# Side-chain requirements of a minibinder against a Burkholderia phage protein

The target is a bacteriophage protein from Burkholderia multivorans, or possibly one domain of it. Its binding site spans several strands and the adjoining loops, where aromatic and aliphatic side chains lie among acidic ones.

Target sequence: MSLTPYMERPLNGGVQKLYRFENGFGASVVQHEFSYGGDTGQWELAVIRFDGDEWYLEYGTDITDDVIGRLDWDEVESLLSQISALQSA

Starting minibinder, 78 residues: MSARLREALRQLRGQFKHVSGFAERMKAKGGDPEVIRLAEEQVEVLRKALEDPDISEEAAVELVEEMQAFMSAHGINT

The two are predicted to dock like this:
Amino acid sequence: MSLTPYMERPLNGGVQKLYRFENGFGASVVQHEFSYGGDTGQWELAVIRFDGDEWYLEYGTDITDDVIGRLDWDEVESLLSQISALQSA
Amino acid sequence: MSARLREALRQLRGQFKHVSGFAERMKAKGGDPEVIRLAEEQVEVLRKALEDPDISEEAAVELVEEMQAFMSAHGINT
Repeated sequence: MSLTPYMERPLNGGVQKLYRFENGFGASVVQHEFSYGGDTGQWELAVIRFDGDEWYLEYGTDITDDVIGRLDWDEVESLLSQISALQSA
Repeated sequence: MSARLREALRQLRGQFKHVSGFAERMKAKGGDPEVIRLAEEQVEVLRKALEDPDISEEAAVELVEEMQAFMSAHGINT
């Protein structure tokens, strides 16, 4: 599993980190004023799916049908590992 | 039901939960009232679509795309 984000950019006065895995899935990991737990330095994660250089939020995996918030970094890393292990399609 | 419609409905259900939670957090934090109003309008649109047993594949897919644009425009984890 790569700990290096595919992309990192500002979002809502905070930060968004995008992760991309070889199985076509990835994650959008955010921390800002309006994210779950962002006011206490915690992270929010959404599962994403890549289509070439574009991506979109994916709600259909067993990981979550929404987003997951109030995460510490160890919990984010655990979720990234789970996402990297998802089967394509 | 087609696989494409099934997938669109799954996306709409996720968007409904996600945008609803975003609106709640914005209200709790004193966020922009216009963004809150727009988000609550989108939640109602999503609710009606999910309650419509006769929704077409084209309508569901179009709504998924419209919601993706709305979420991107307002930084909802996109």

All structures and binding changes described here are computed predictions, not laboratory measurements.

The starting binder engages mainly through helix 1. Its Lys17, Arg25 and Lys29 form salt bridges with target Asp65, Glu44 and Asp39, respectively, while its Gln11, Gln15 and His18 contact target Tyr59. Helix 3 and the C-terminal tail reach the target's strands. Each trial mutates the best design so far, called the reference, and is compared with it.

## 1. Gln68→Arg

For the Gln68→Arg variant, the interface with the target is predicted to be stronger. In helix 3, glutamine only grazes target Tyr56, whereas arginine packs against it. Binder Gln11 also exchanges a hydrogen bond to the target's Leu57 backbone for one to Glu58. A long, cationic side chain plausibly suits an aromatic ring in acidic surroundings. The variant becomes the reference.

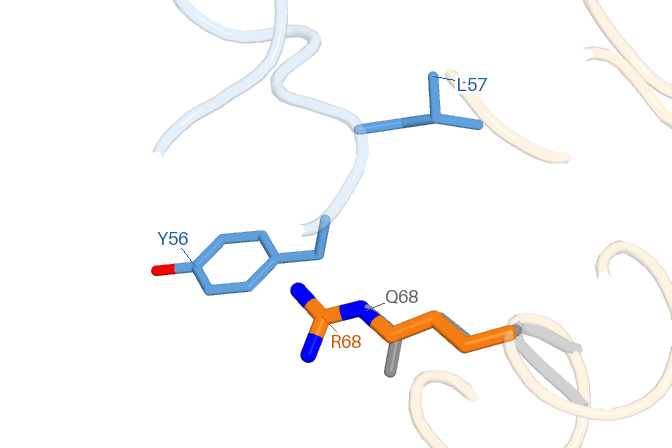
Gln68→Arg, with the old side chain in gray, the new one in orange, and target Tyr56 and Leu57 in blue. Throughout, dashed lines are the polar contacts of just the one model drawn; the text counts only contacts that most of the models share.

## 2. His74→Gly

The His74→Gly variant shows essentially unchanged predicted binding. The helix 3 histidine makes marginal contact with target Asn12, and glycine makes no lasting contact. The binder's tail also loses hydrogen bonds from Asn77 to target Ser28 and from Thr78 to target Arg9, apparently at little net cost. The reference keeps His74.

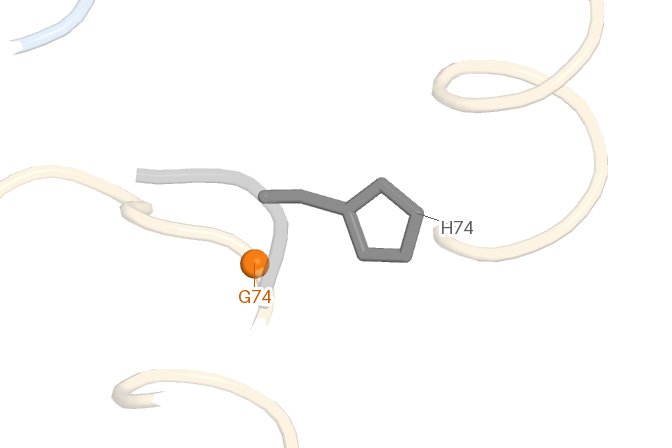
His74→Gly, with no target residue near enough to draw.

## 3. Asn77→Gln

The predicted binding call for Asn77→Gln is a loss. In the tail, glutamine preserves hydrogen bonds to target Ser28 and Glu44 and extends the packing from Val30 to Ala46 and Leu57, but its backbone no longer bonds to Ser28. That bond also disappears in trial 2 without penalty, so the contacts do not readily explain the result. Asn77 is retained.

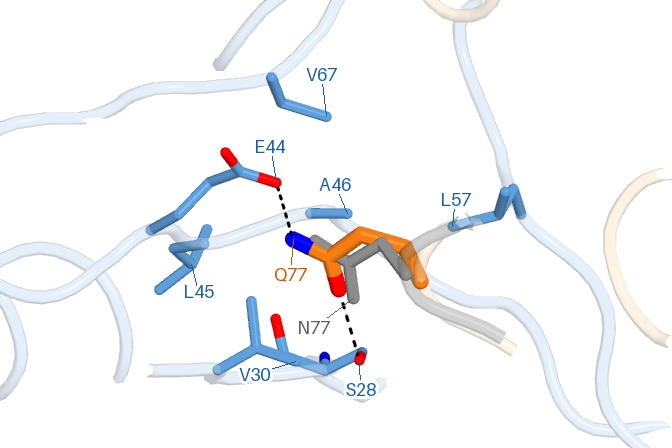
Asn77→Gln among target residues including Ser28, Val30, Glu44, Ala46 and Leu57.

## 4. Phe22→Gln

For the Phe22→Gln variant, the modelled interface is about as strong as before. The helix 1 phenylalanine only brushes target Phe34, and glutamine sits just as loosely beside target Asn12, His32 and Phe34. Neither seems to contribute much in this arrangement, and Phe22 stays.

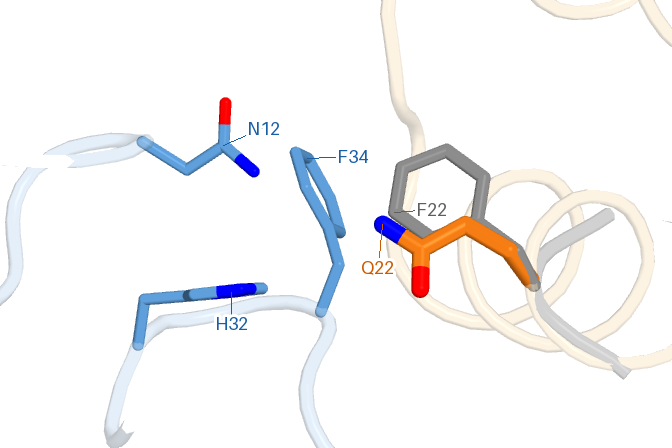
Phe22→Gln beside target Asn12, His32 and Phe34.

## 5. Phe16→Tyr

The Phe16→Tyr variant shows no appreciable change in computed binding. Although this position belongs to helix 1, neither ring holds a contact with the target, so the added hydroxyl presumably has no partner there. The mutation is set aside.

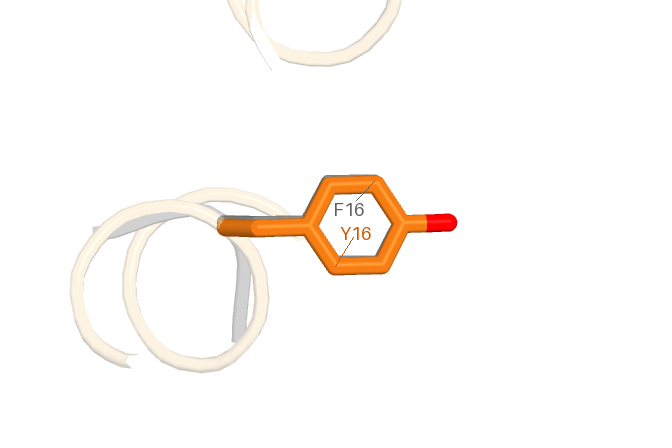
Phe16→Tyr, with no target residue within drawing range.

## 6. Arg68→Tyr

The computed call for Arg68→Tyr is a large loss of binding. Tyrosine hydrogen-bonds to the backbone of target Trp55 but gives up the packing on Tyr56. Binder Gln11 reverts from target Glu58 to the Leu57 backbone, and the tail's hydrogen bonds rearrange, with Thr78 moving from target Arg9 to Trp55. A neutral ring appears to be a poor substitute for arginine, which is kept.

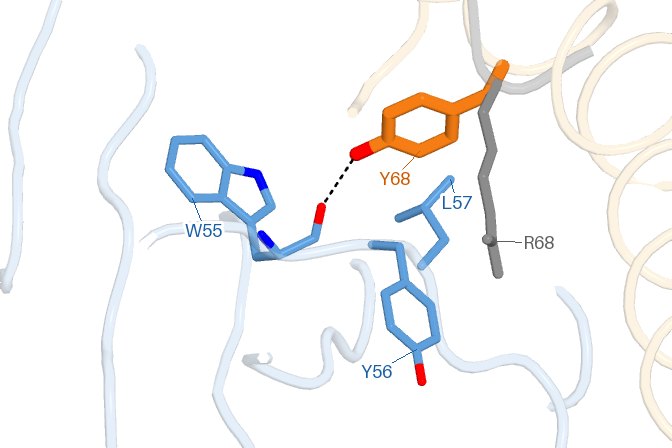
Arg68→Tyr with target Trp55, Tyr56 and Leu57.

## 7. Arg25→Met

For the Arg25→Met variant, the interface is expected to hold about equally well. Arginine, in helix 1, bonds to the target's Phe34 backbone, rests on Tyr36 and pairs with Glu44. Methionine loses the polar interactions but lies against both Phe34 and Tyr36, which may compensate. The reference remains as it is.

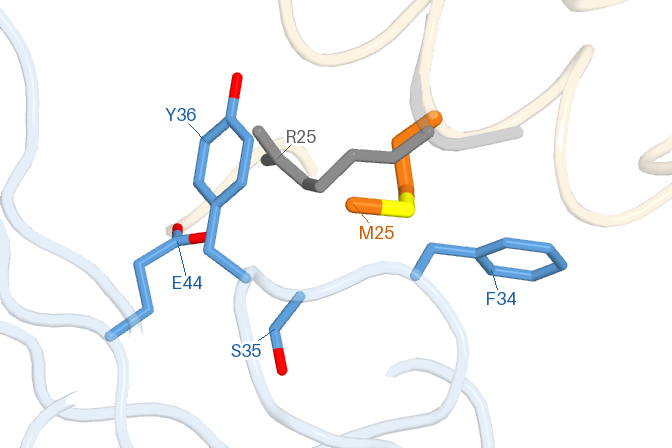
Arg25→Met with target Phe34, Ser35, Tyr36 and Glu44.

## 8. Met71→Leu

The Met71→Leu variant shows better predicted binding. Both helix 3 side chains only skim target Leu57 and Tyr59, and binder Asn77 loses its backbone bond to target Ser28, so the contacts leave the gain unexplained. The less flexible leucine might steady the helix. Leu71 joins Arg68 in the reference.

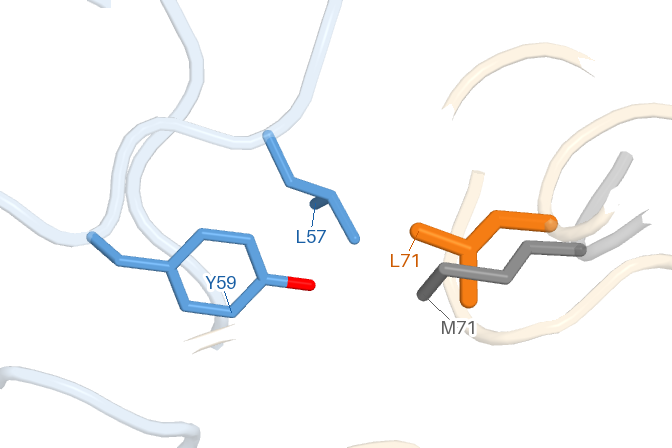
Met71→Leu near target Leu57 and Tyr59.

## 9. Arg68→Met

The modelled binding call for Arg68→Met is a large loss. Methionine still packs against target Tyr56, yet binder Gln11 again trades target Glu58 for the Leu57 backbone. Since glutamine, tyrosine and methionine all fare worse than arginine, packing alone seems insufficient. The positive charge, or the accompanying Gln11 bond, probably matters, and Arg68 stays.

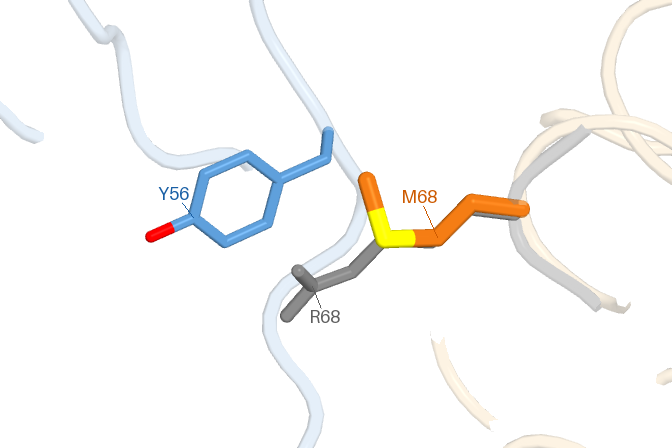
Arg68→Met beside target Tyr56.

## 10. Val45→Leu

For the Val45→Leu variant, predicted binding is much the same. Neither residue at this helix 2 position has a persistent target contact, consistent with a conservative change outside the interface. It is not carried forward.

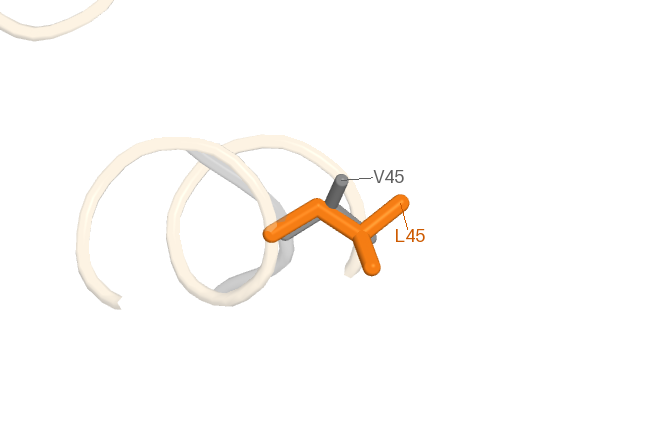
Val45→Leu, with no target residue close enough to appear.

## 11. Gln11→Lys

The Gln11→Lys variant shows far poorer computed binding. From helix 1, glutamine hydrogen-bonds to target Glu58 and the Tyr59 backbone. The lysine variant cannot be placed reliably on the target, so its contacts are unknown. An amide both donates and accepts hydrogen bonds, and the longer, donor-only lysine may fail to replace it despite the nearby acid. Gln11 is retained.

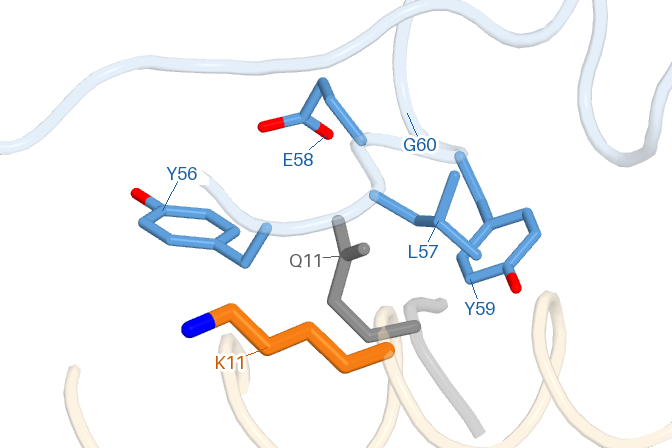
Gln11→Lys beside the target segment from Tyr56 to Gly60.

## 12. Thr78→Asn

The predicted binding call for Thr78→Asn is a gain. The terminal threonine rests on target Leu57 and bonds through its backbone to Arg9. Asparagine instead hydrogen-bonds to target Ser28 and Glu44, packs against Ser28, Val30 and Ala46, and bonds through its backbone to His32.

It thus takes over much of the role of binder Asn77, which leaves Ser28 and Val30 and gains a backbone bond to target Gln16. In helix 1, Phe22 now packs against target His32 and Phe34, while His18 loses its backbone bond to target Asp66. The benefit may arise from this wider rearrangement as well as from the amide itself. The variant becomes the reference.

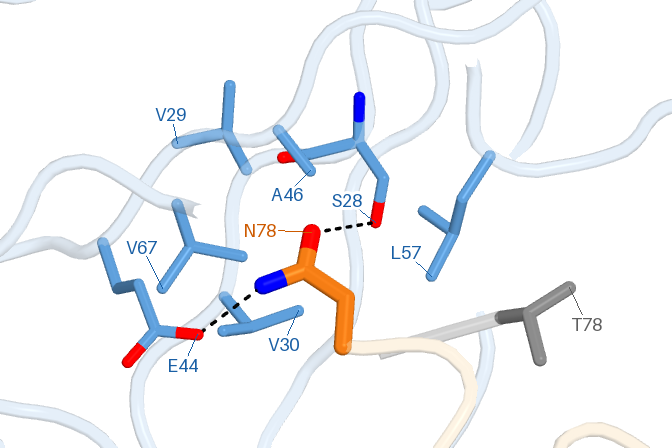
Thr78→Asn, with the old binder overlaid on the new pose, near target Ser28, Val30, Glu44 and Ala46.

## 13. Gly14→Lys

For the Gly14→Lys variant, the interface is predicted to be far weaker. Glycine in helix 1 lightly contacts target Tyr59 and Asp65, and with lysine no dependable bound arrangement emerges. The helix may approach too closely here to admit a long side chain. The reference keeps Gly14.

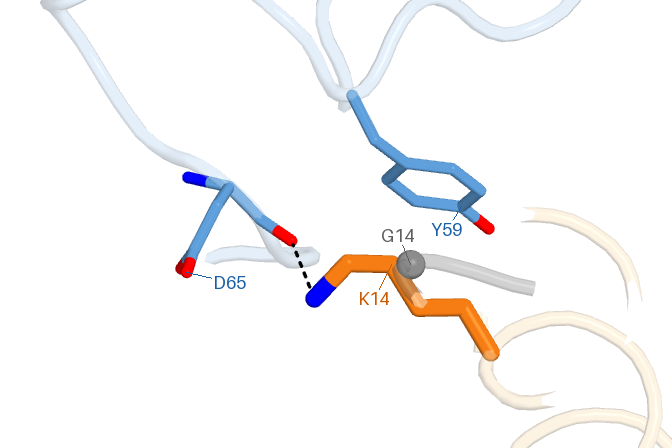
Gly14→Lys with target Tyr59 and Asp65.

## 14. Asn78→Gly

The Asn78→Gly variant shows poorer modelled binding. Glycine forfeits the asparagine's bonds and packing, and merely grazes target Gln16, Trp55 and Leu57. The earlier rearrangement largely reverses: binder Asn77 returns to target Ser28, binder His18 regains target Asp66, and binder Phe22 loses its packing. This suggests that the Asn78 side chain anchors the shifted tail, and it is retained.

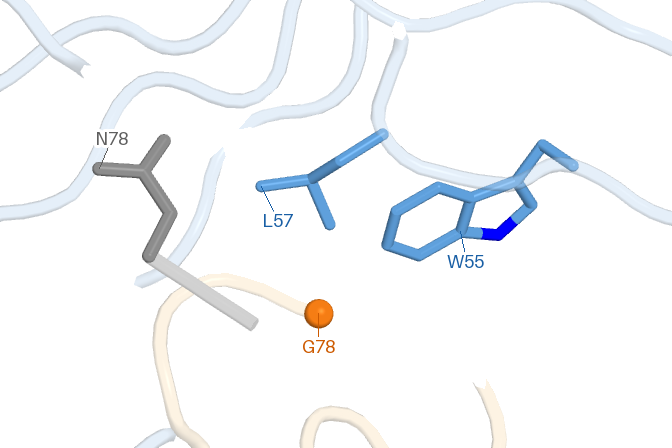
Asn78→Gly, with the old binder overlaid on the new pose, near target Trp55 and Leu57.

## 15. Ile76→Met

The computed binding call for Ile76→Met is no clear change. Either tail residue makes only glancing contact with target Leu57, which may explain the tolerance. Binder Gln11 gains packing against target Tyr59 without evident benefit, and Ile76 stays.

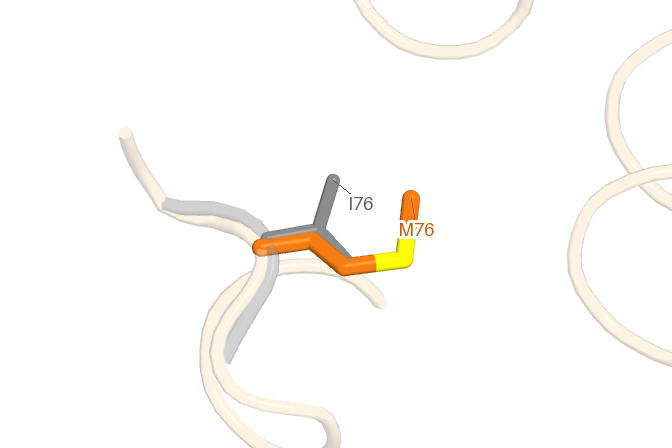
Ile76→Met, with no target residue near enough to show.

## 16. Arg25→Phe

For the Arg25→Phe variant, the interface is expected to be much weaker. The reference arginine hydrogen-bonds to target Tyr36 and the Phe34 backbone, packs against Tyr36 and pairs with Glu44. The variant yields no trustworthy complex for comparison. Because methionine is tolerated in trial 7, albeit in an earlier reference, the rigid ring is a likelier cause than the lost charge. Arg25 is kept.

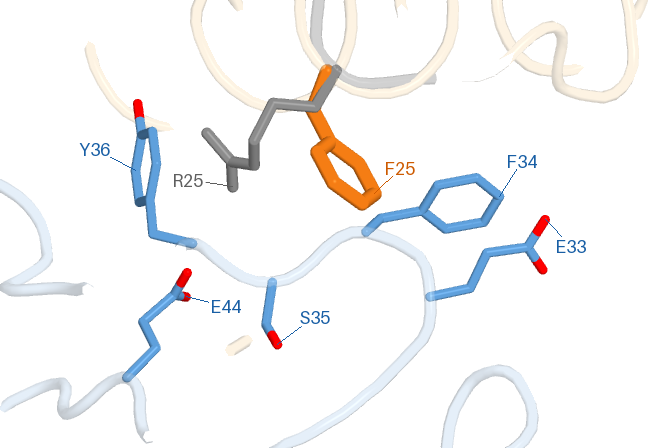
Arg25→Phe, with the variant overlaid on the earlier pose, near target Phe34, Tyr36 and Glu44.

## The resulting design and the target's preferences

The best design carries Gln68→Arg/Met71→Leu/Thr78→Asn. It has a confidently modelled interface and is predicted to bind far better than the starting design.

Final sequence: MSARLREALRQLRGQFKHVSGFAERMKAKGGDPEVIRLAEEQVEVLRKALEDPDISEEAAVELVEEMRAFLSAHGINN

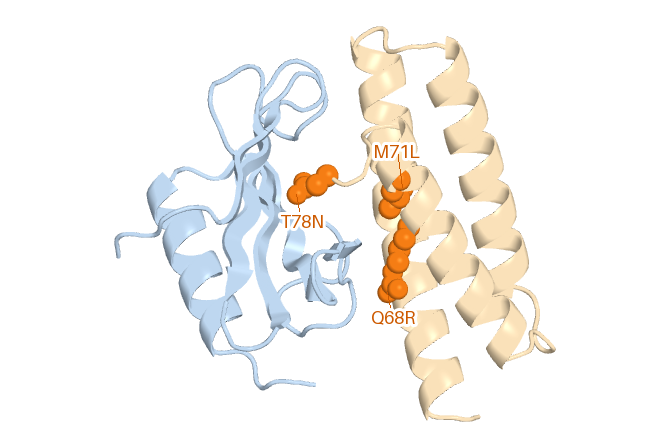
The final complex, with the target in pale blue, the binder in pale orange, and the Arg68, Leu71 and Asn78 side chains as orange spheres.

The predictions favor a binder that lays helix 1 along the target's loops, with an amide at position 11 for target Glu58 and Tyr59, glycine over lysine at 14, and a flexible arginine or methionine at 25 beside target Tyr36. Binder Lys17, His18, Met26 and Lys29 add charge pairing and packing, although no trial tests them. Helix 3 does best with arginine at 68, against target Tyr56, and leucine at 71. In the tail, asparagine is favored at 78 for target Ser28 and Glu44, and over glutamine at 77, a comparison made before the tail shifts.

The substitutions tried at 16, 22, 45, 74 and 76 make little predicted difference, though Phe22 is tested only before it packs against the target. The predictions argue most strongly against lysine at 11 or 14, despite the acidic site, against phenylalanine at 25, and against replacing Arg68 with neutral tyrosine or methionine.